Scientist: The target is a GIY-YIG domain-containing protein from Halomonadaceae: MALTTTTWYLYLLECRRGTYVGITNDLTKRYQAHRTGKGARYTRAHPPTALLGAQPFPDRATASQAEYRLKQRTPDQKRHWARQWPVEGWHPESE

The starting binder is an antibody Fv, numbered sequentially along each chain: VH: QVQLVQSGAEVKKPGASVKVSCKASGYSLYSPILHWVRQAPGQGLEWMGYIQTLLELTKYNEKFKGKATMTSDTSASTAYMELSSLRSDDTAVYYCARQQSYSPGGDYWGQGTTVTVSS VL: DIVMTQSPSTLSASVGDRVTITCKASQSVRKKLAWYQQKPGKAPKLLISDASNLQSGVPSRFSGSGSGTEFTLTISSLQPDDFATYFCQQSLFMILTFGQGTKLEIK

The two are predicted to dock like this:
Amino acid sequence: MALTTTTWYLYLLECRRGTYVGITNDLTKRYQAHRTGKGARYTRAHPPTALLGAQPFPDRATASQAEYRLKQRTPDQKRHWARQWPVEGWHPESE
Amino acid sequence: QVQLVQSGAEVKKPGASVKVSCKASGYSLYSPILHWVRQAPGQGLEWMGYIQTLLELTKYNEKFKGKATMTSDTSASTAYMELSSLRSDDTAVYYCARQQSYSPGGDYWGQGTTVTVSS
Amino acid sequence: DIVMTQSPSTLSASVGDRVTITCKASQSVRKKLAWYQQKPGKAPKLLISDASNLQSGVPSRFSGSGSGTEFTLTISSLQPDDFATYFCQQSLFMILTFGQGTKLEIK
Repeated sequence: MALTTTTWYLYLLECRRGTYVGITNDLTKRYQAHRTGKGARYTRAHPPTALLGAQPFPDRATASQAEYRLKQRTPDQKRHWARQWPVEGWHPESE
Repeated sequence: QVQLVQSGAEVKKPGASVKVSCKASGYSLYSPILHWVRQAPGQGLEWMGYIQTLLELTKYNEKFKGKATMTSDTSASTAYMELSSLRSDDTAVYYCARQQSYSPGGDYWGQGTTVTVSS
Repeated sequence: DIVMTQSPSTLSASVGDRVTITCKASQSVRKKLAWYQQKPGKAPKLLISDASNLQSGVPSRFSGSGSGTEFTLTISSLQPDDFATYFCQQSLFMILTFGQGTKLEIK
């Protein structure tokens, strides 16, 4: 198996209404896609206002499994999870 | 103050099972990741796997699949690791260790649980 | 699997010496490397994270450097409390792999 150096992130966005759970290998690029209406149907309707947190994973498959599990949690549990995974030093334009 | 307190030492016969507990105090078990690591007498550290209780995710080192089962009880702030079909080479100190979200590695470790497997 | 190899396996040194321990990874782990100190009968103690970030409460005589496949832990002036076993550990993909350890003994 070839070892990749690409980290995948499970992330939670604060949106104008509610929150959005997703995965990406590039937090900055994905956040900007959501901000410009090119990310997802939900975030086009309810634009993101902040990145609440992001947890790293070794690959997309593992991140996808975690995404499925997080989507099953209550809004309070999602926000609790996000507070444990602060994105320190990250800024929408930092990359 | 964050502490991880583990259950006491165990002496077992080959073929038996043991369940080691790791109770968190001073913080929630919803912390990002809890690792299990063992150390045989006079040997180095061997990673067994991790559990992330909120997401119900576990990852096992392939060596320990089928041997170790990691679970948790969030209402008791306690994680568990059960070892089945014990052999004498499972004799070791077993540690739980918390991983901080941005800092790889265990920043808080339990005191260790000695499991001795002898006939 | 990423293999972590430490050298030397045993190191004899005197109080006041400068000591360097090396950790080599079989493939790049970028900066996802930690150093631990372990004394007999005790759990490991985290000294350094992300190759060079000294943990709170760890004396400044400890330092770490490196990236990719080669990393070093340096103790600038060895103290009596520093005689212990040292482990490196990678965590690039949330999978921990430890080096075999370096026992630092009094000469």

Where does it sit?

Colleague: Heavy CDR-H2 lies against target F57, R69, L70, R73 and W81, a mix of hydrophobic and positively charged side chains. CDR-H1 and CDR-H3 cover the target from H80 to V87, while the light chain reaches target T7 and P58. All the structures and outcomes here are computed predictions, not laboratory measurements.

Scientist: What happens with heavy T53→P?

Colleague: This CDR-H2 threonine has no consistent contact with the target. The replacement is predicted to strengthen binding, and the variant becomes the parent, the design we build on. Proline makes no lasting contact either, but its neighbors rearrange. Heavy E56 gains a salt bridge to target R69 and heavy S31 meets target W81, while backbone hydrogen bonds to R69 and a contact with target Q77 disappear. Proline may help by restricting the loop's shape.

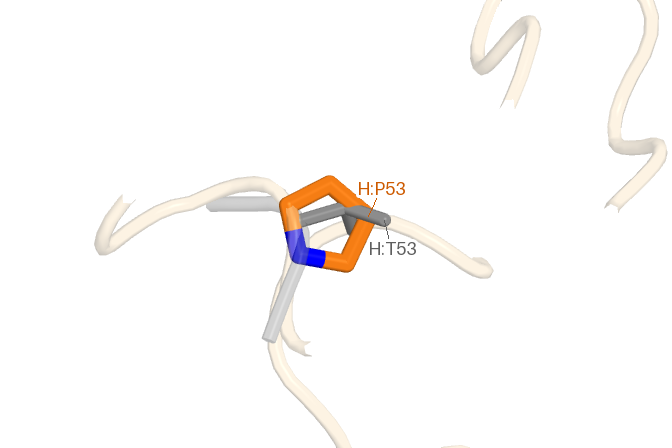
Heavy T53→P, with the old side chain gray and the new one orange; target residues, blue in close-ups, are too distant to appear here. Throughout, dashed lines are the polar contacts of just the one model drawn; the text goes by what most predictions agree on, which may be fewer bonds.

Scientist: And heavy Q100→I, in CDR-H3?

Colleague: The glutamine rests against target Q84 and hydrogen-bonds to it. Predicted binding is about the same, so the parent stays. Isoleucine only grazes target Q84 and W85, which suggests that the hydrogen bond contributes little overall.

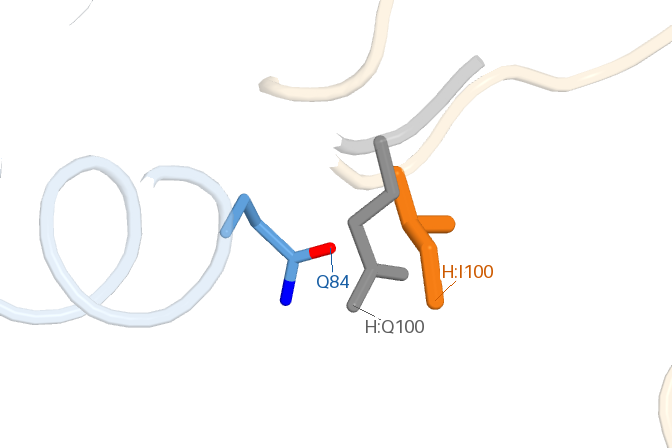
Heavy Q100→I beside target Q84.

Scientist: What about light F93→I?

Colleague: That CDR-L3 ring lies against target T5, T7 and P58. The variant is much less likely to bind, by the model, and is dropped. It has no reliable pose to inspect. Isoleucine is still hydrophobic, but it branches right beside the backbone, a shape that may fit poorly here.

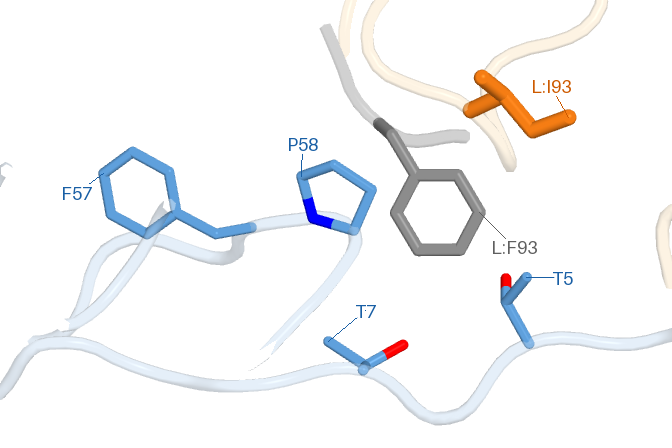
Light F93→I overlaid on the parent's pose, with target T5, T7, F57 and P58.

Scientist: Suppose we combine heavy L55→Q and heavy Q99→Y.

Colleague: Heavy L55 nestles against target L10 and L70, while heavy Q99 just brushes target W85. The modelled interaction gets much weaker, so we keep the parent. The antibody shifts, leaving the new glutamine against target W85 and the tyrosine without a steady partner. Putting a polar group at a hydrophobic patch is a plausible cause, though the replacements are not separated.

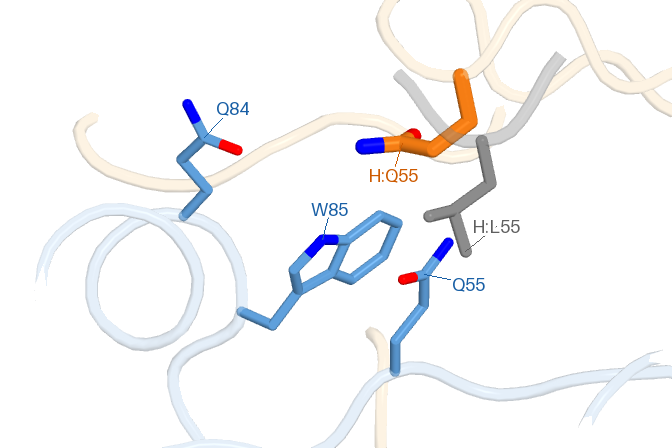
Heavy L55→Q with target Q55, Q84 and W85, the parent overlaid on the variant's pose.

Scientist: How do heavy L54→I and light M94→S fare?

Colleague: Heavy L54 touches target R73 and W81, and its backbone hydrogen-bonds to R73. Light M94 contacts target P56 and W85. This variant is expected to be a much stronger binder and becomes the parent. Isoleucine keeps the leucine's contacts and adds target Q77, while serine only skims W85. Light F93 also gains target P56, although some heavy-chain contacts with target W81 and Q84 go. A better fit at heavy 54 or extra room in CDR-L3 could explain it, and neither can take sole credit.

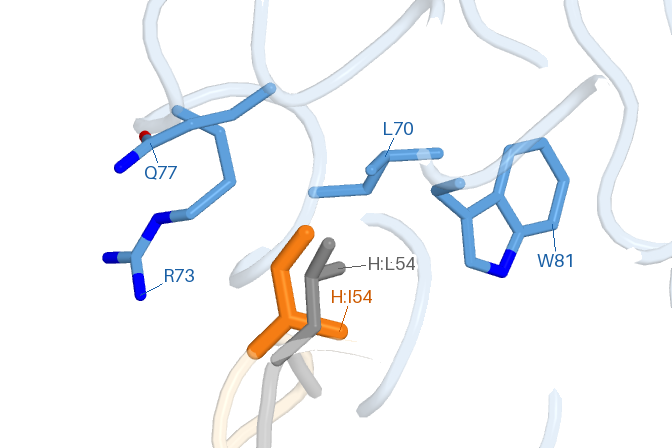
Heavy L54→I among target L70, R73, Q77 and W81.

Scientist: What about heavy L57→S with light R30→N?

Colleague: The leucine leans on target F57, and the arginine, in CDR-L1, hardly reaches target T7. The pair is predicted to bind far worse and is set aside. Neither new residue holds a contact, the pose shifts, and heavy I54 loses its backbone hydrogen bond to target R73. I suspect the lost leucine, since it has the more substantial contact, but that is an inference.

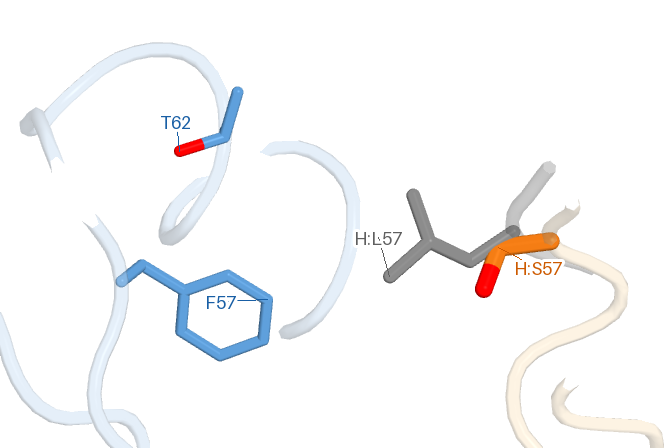
Heavy L57→S with target F57 and T62.

Scientist: And heavy L55→T by itself?

Colleague: In the parent, that leucine still meets target L10 and L70. The replacement is predicted to weaken binding greatly, so leucine stays. The antibody adopts a different pose, with threonine only brushing target Q55 and W85. A shorter, more polar side chain probably cannot anchor the loop on that hydrophobic patch.

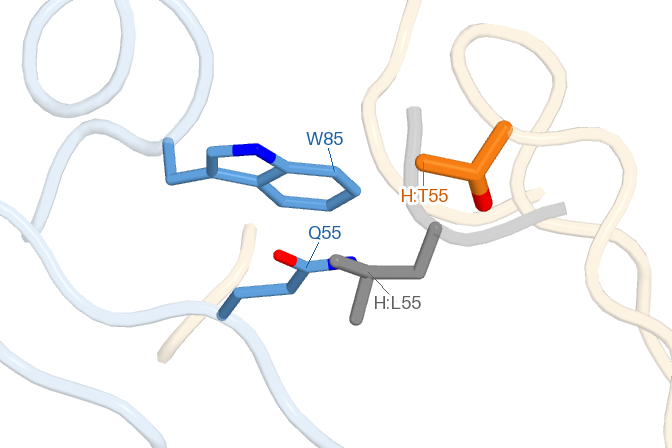
Heavy L55→T with target Q55 and W85, the parent overlaid on the variant's pose.

Scientist: What do heavy E56→R and heavy Y102→R do together?

Colleague: The glutamate forms salt bridges with target R69 and R73. The tyrosine lies against target P86 and hydrogen-bonds to the backbone of target R83. By the model, this variant is far less likely to bind, and it is not kept. No dependable pose emerges. An arginine facing the target's arginines may be repelled, though the change at heavy 102 could also contribute.

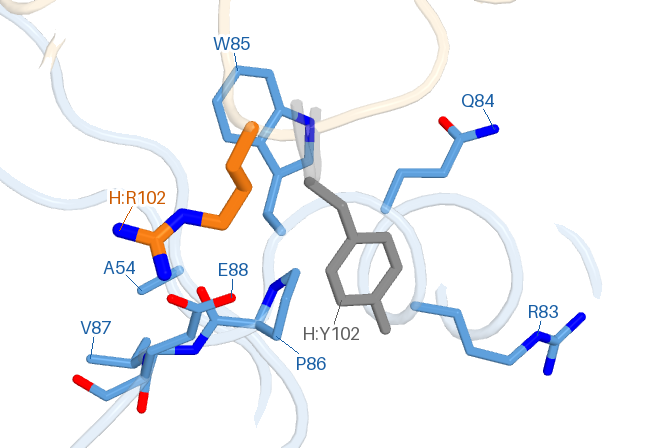
Heavy Y102→R overlaid on the parent's pose, with target A54 and R83 through E88.

Scientist: How about heavy Y102→L with light F93→M?

Colleague: The tyrosine has those same contacts, and light F93 now spans target T7, P56, F57 and P58. The modelled interaction is essentially unchanged, and the parent stands. Leucine keeps P86 but loses the hydrogen bond, methionine keeps all but P58, and heavy S31 gains a hydrogen bond to target H80. In this combination, nonaromatic hydrophobic side chains seem able to stand in for the rings.

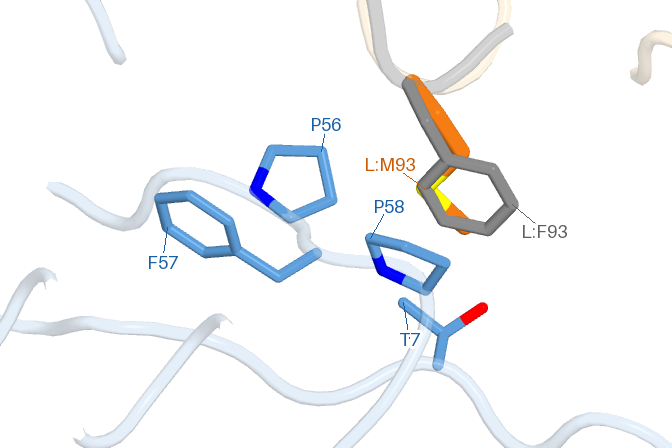
Light F93→M with target T7, P56, F57 and P58.

Scientist: And heavy P32→Y, in CDR-H1?

Colleague: The proline makes only glancing contact with target Q84. The variant is predicted to bind about as well as the parent, so proline remains. Tyrosine sits more fully against Q84, but extra contact with this polar side chain apparently adds little.

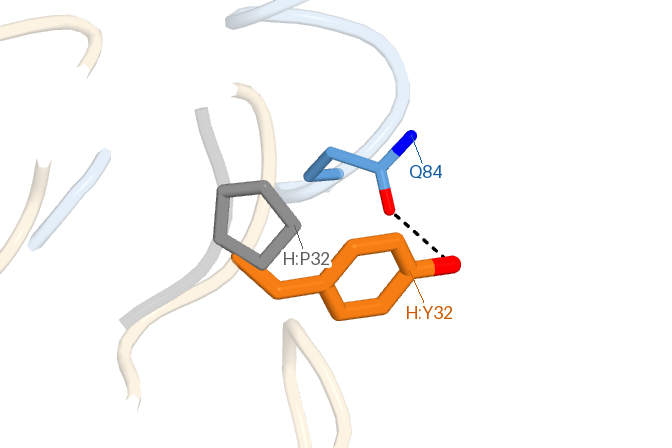
Heavy P32→Y beside target Q84.

Scientist: What about heavy I54→S plus heavy L55→I?

Colleague: Heavy I54 contacts target R73, Q77 and W81, and heavy L55 meets target L10 and L70. This is expected to be a weaker binder and is not carried forward. The pose changes, with serine lacking a stable contact and the new isoleucine lying on target F57. Lost bulk at 54, altered branching at 55, or both may unseat the loop.

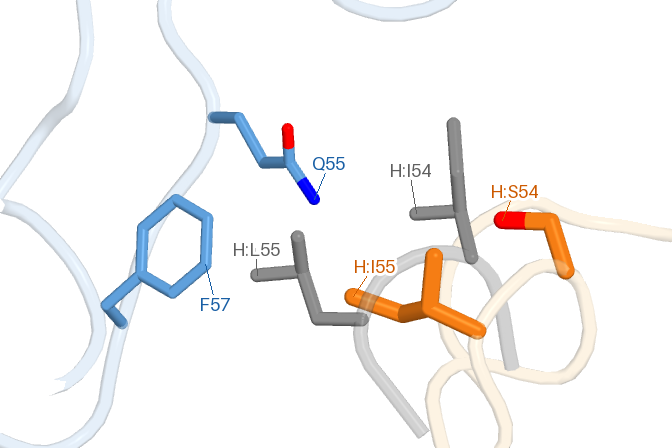
Heavy I54→S and L55→I with target Q55 and F57, the parent overlaid on the variant's pose.

Scientist: And heavy L55→Y with light F93→I?

Colleague: The leucine sits on target L10 and L70, and the phenylalanine on target T7 and P56 through P58. The modelled interaction gets far weaker, so both stay as they are. The variant cannot be placed with confidence. Tyrosine may be too large, but light F93→I alone is already very costly in an earlier parent, so the tyrosine's share is unknown.

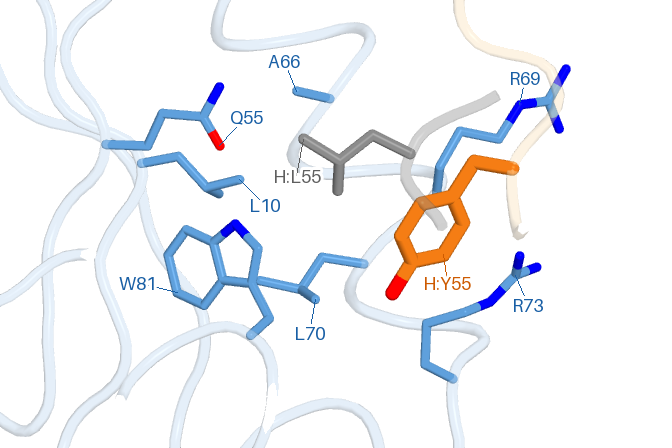
Heavy L55→Y overlaid on the parent's pose, with target residues including L10, L70 and W81.

Scientist: What happens with heavy Y30→F and heavy P104→K?

Colleague: The CDR-H1 tyrosine touches target Q77, while the CDR-H3 proline has no regular partner. This variant is predicted to bind better and becomes the parent. Phenylalanine keeps Q77 and adds target R73, whereas lysine makes no steady contact. Target Q84 gains contact with heavy P32 and a backbone-to-backbone hydrogen bond with heavy Y102. Removing the hydroxyl may let the ring settle closer, or removing proline may let CDR-H3 adjust.

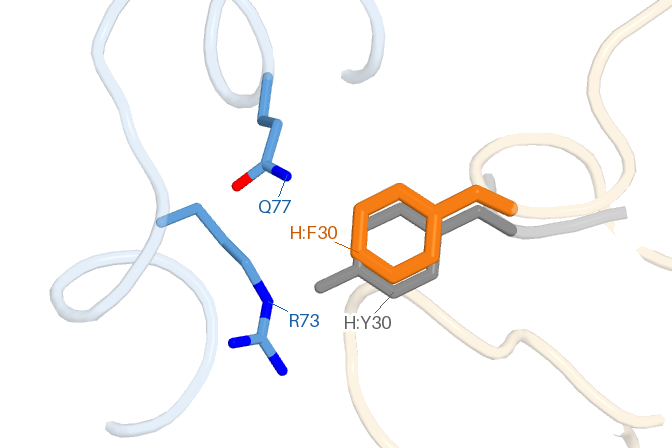
Heavy Y30→F with target R73 and Q77.

Scientist: How do heavy S31→Y and heavy Q52→I compare?

Colleague: The serine lightly touches target H80, W81 and Q84, and the glutamine hydrogen-bonds to target Q55. Predicted binding hardly moves, and the parent is retained. Tyrosine lies against target Q77 and H80, with a backbone hydrogen bond to Q84. Isoleucine loses the bond to Q55, and heavy P32 loses its contact with Q84. Gains and losses may cancel.

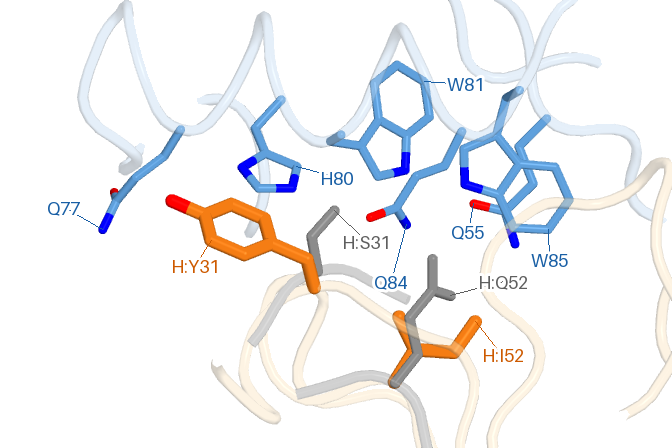
Heavy S31→Y and Q52→I with target Q55, Q77, H80, W81, Q84 and W85.

Scientist: And heavy P53→Y with heavy S101→N?

Colleague: The proline now grazes target R73, and the serine rests on target Q84. Together the replacements are predicted to weaken binding, so neither is kept. Tyrosine finds no steady partner, while asparagine touches target Q84 and P86. CDR-H2 regains its backbone hydrogen bonds to target R69, but heavy L55 loses target L10 and heavy F30 loses target R73. This partly reverses the rearrangement seen when proline comes in, suggesting a loop-shaping role, though asparagine may matter too.

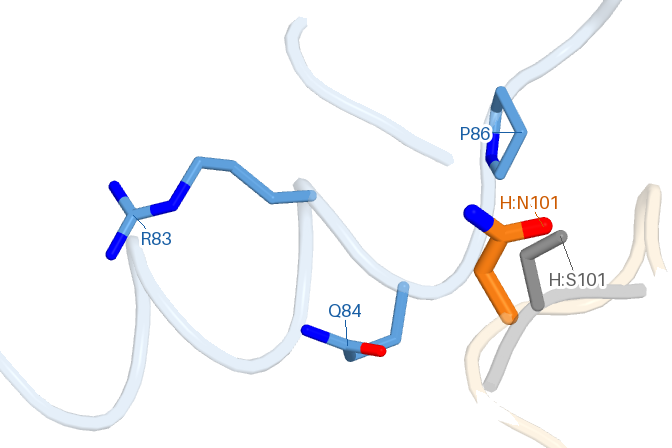
Heavy S101→N with target R83, Q84 and P86.

Scientist: What about heavy E56→F with light F93→L?

Colleague: The glutamate pairs with target R69 and R73, and the light-chain ring covers target T7 and P56 through P58. The variant is expected to be a comparable binder, so the parent stays. The new phenylalanine lies along R69 without the salt bridges, and leucine keeps P56 through P58. An aromatic face against arginine may make up for the lost charge pairing.

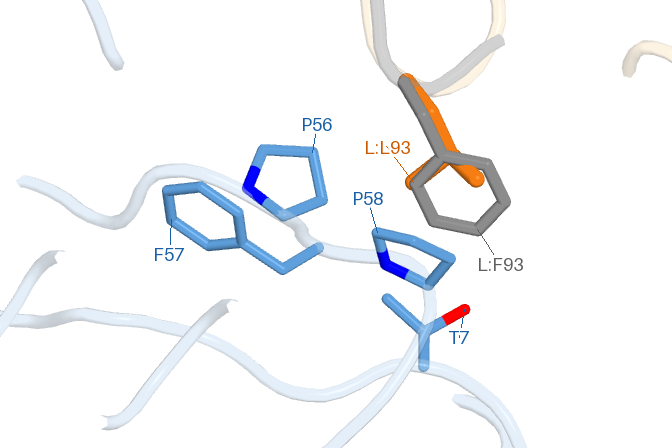
Light F93→L with target T7, P56, F57 and P58.

Scientist: Which design comes out best overall?

Colleague: The one carrying heavy Y30→F, T53→P, L54→I and P104→K, plus light M94→S. It is predicted to bind far better than the start, with a confidently modelled interface.

Its sequence is: VH: QVQLVQSGAEVKKPGASVKVSCKASGYSLFSPILHWVRQAPGQGLEWMGYIQPILELTKYNEKFKGKATMTSDTSASTAYMELSSLRSDDTAVYYCARQQSYSKGGDYWGQGTTVTVSS VL: DIVMTQSPSTLSASVGDRVTITCKASQSVRKKLAWYQQKPGKAPKLLISDASNLQSGVPSRFSGSGSGTEFTLTISSLQPDDFATYFCQQSLFSILTFGQGTKLEIK

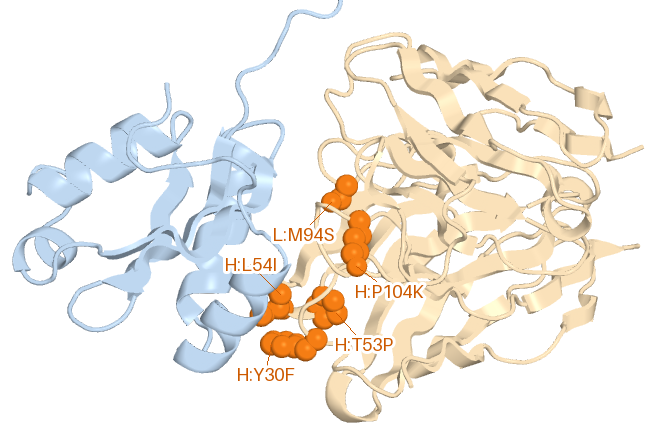
The final complex, with the target pale blue, the binder pale orange and side chains that differ from the start as orange spheres.

Scientist: So what does this target want from a binder?

Colleague: The predictions favor a hydrophobic CDR-H2, probably shaped by heavy P53. Heavy L55 sits on target L10, L70 and W81, flanked by heavy I54 on target R73, Q77 and W81 and heavy L57 on target F57. Heavy 56 faces target arginines and accepts glutamate or, in the pairing tried, phenylalanine. Light 93 needs a hydrophobic side chain over target P56 through P58: phenylalanine, with methionine or leucine tolerated in paired variants. Heavy F30 and K104 and light S94 belong to favored pairs, with their individual contributions unresolved.

The predictions argue against replacing heavy L55 or putting isoleucine at light 93. Less certainly, because the evidence comes from pairs, they disfavor serine at heavy 54 or 57 and arginine at heavy 56 or 102.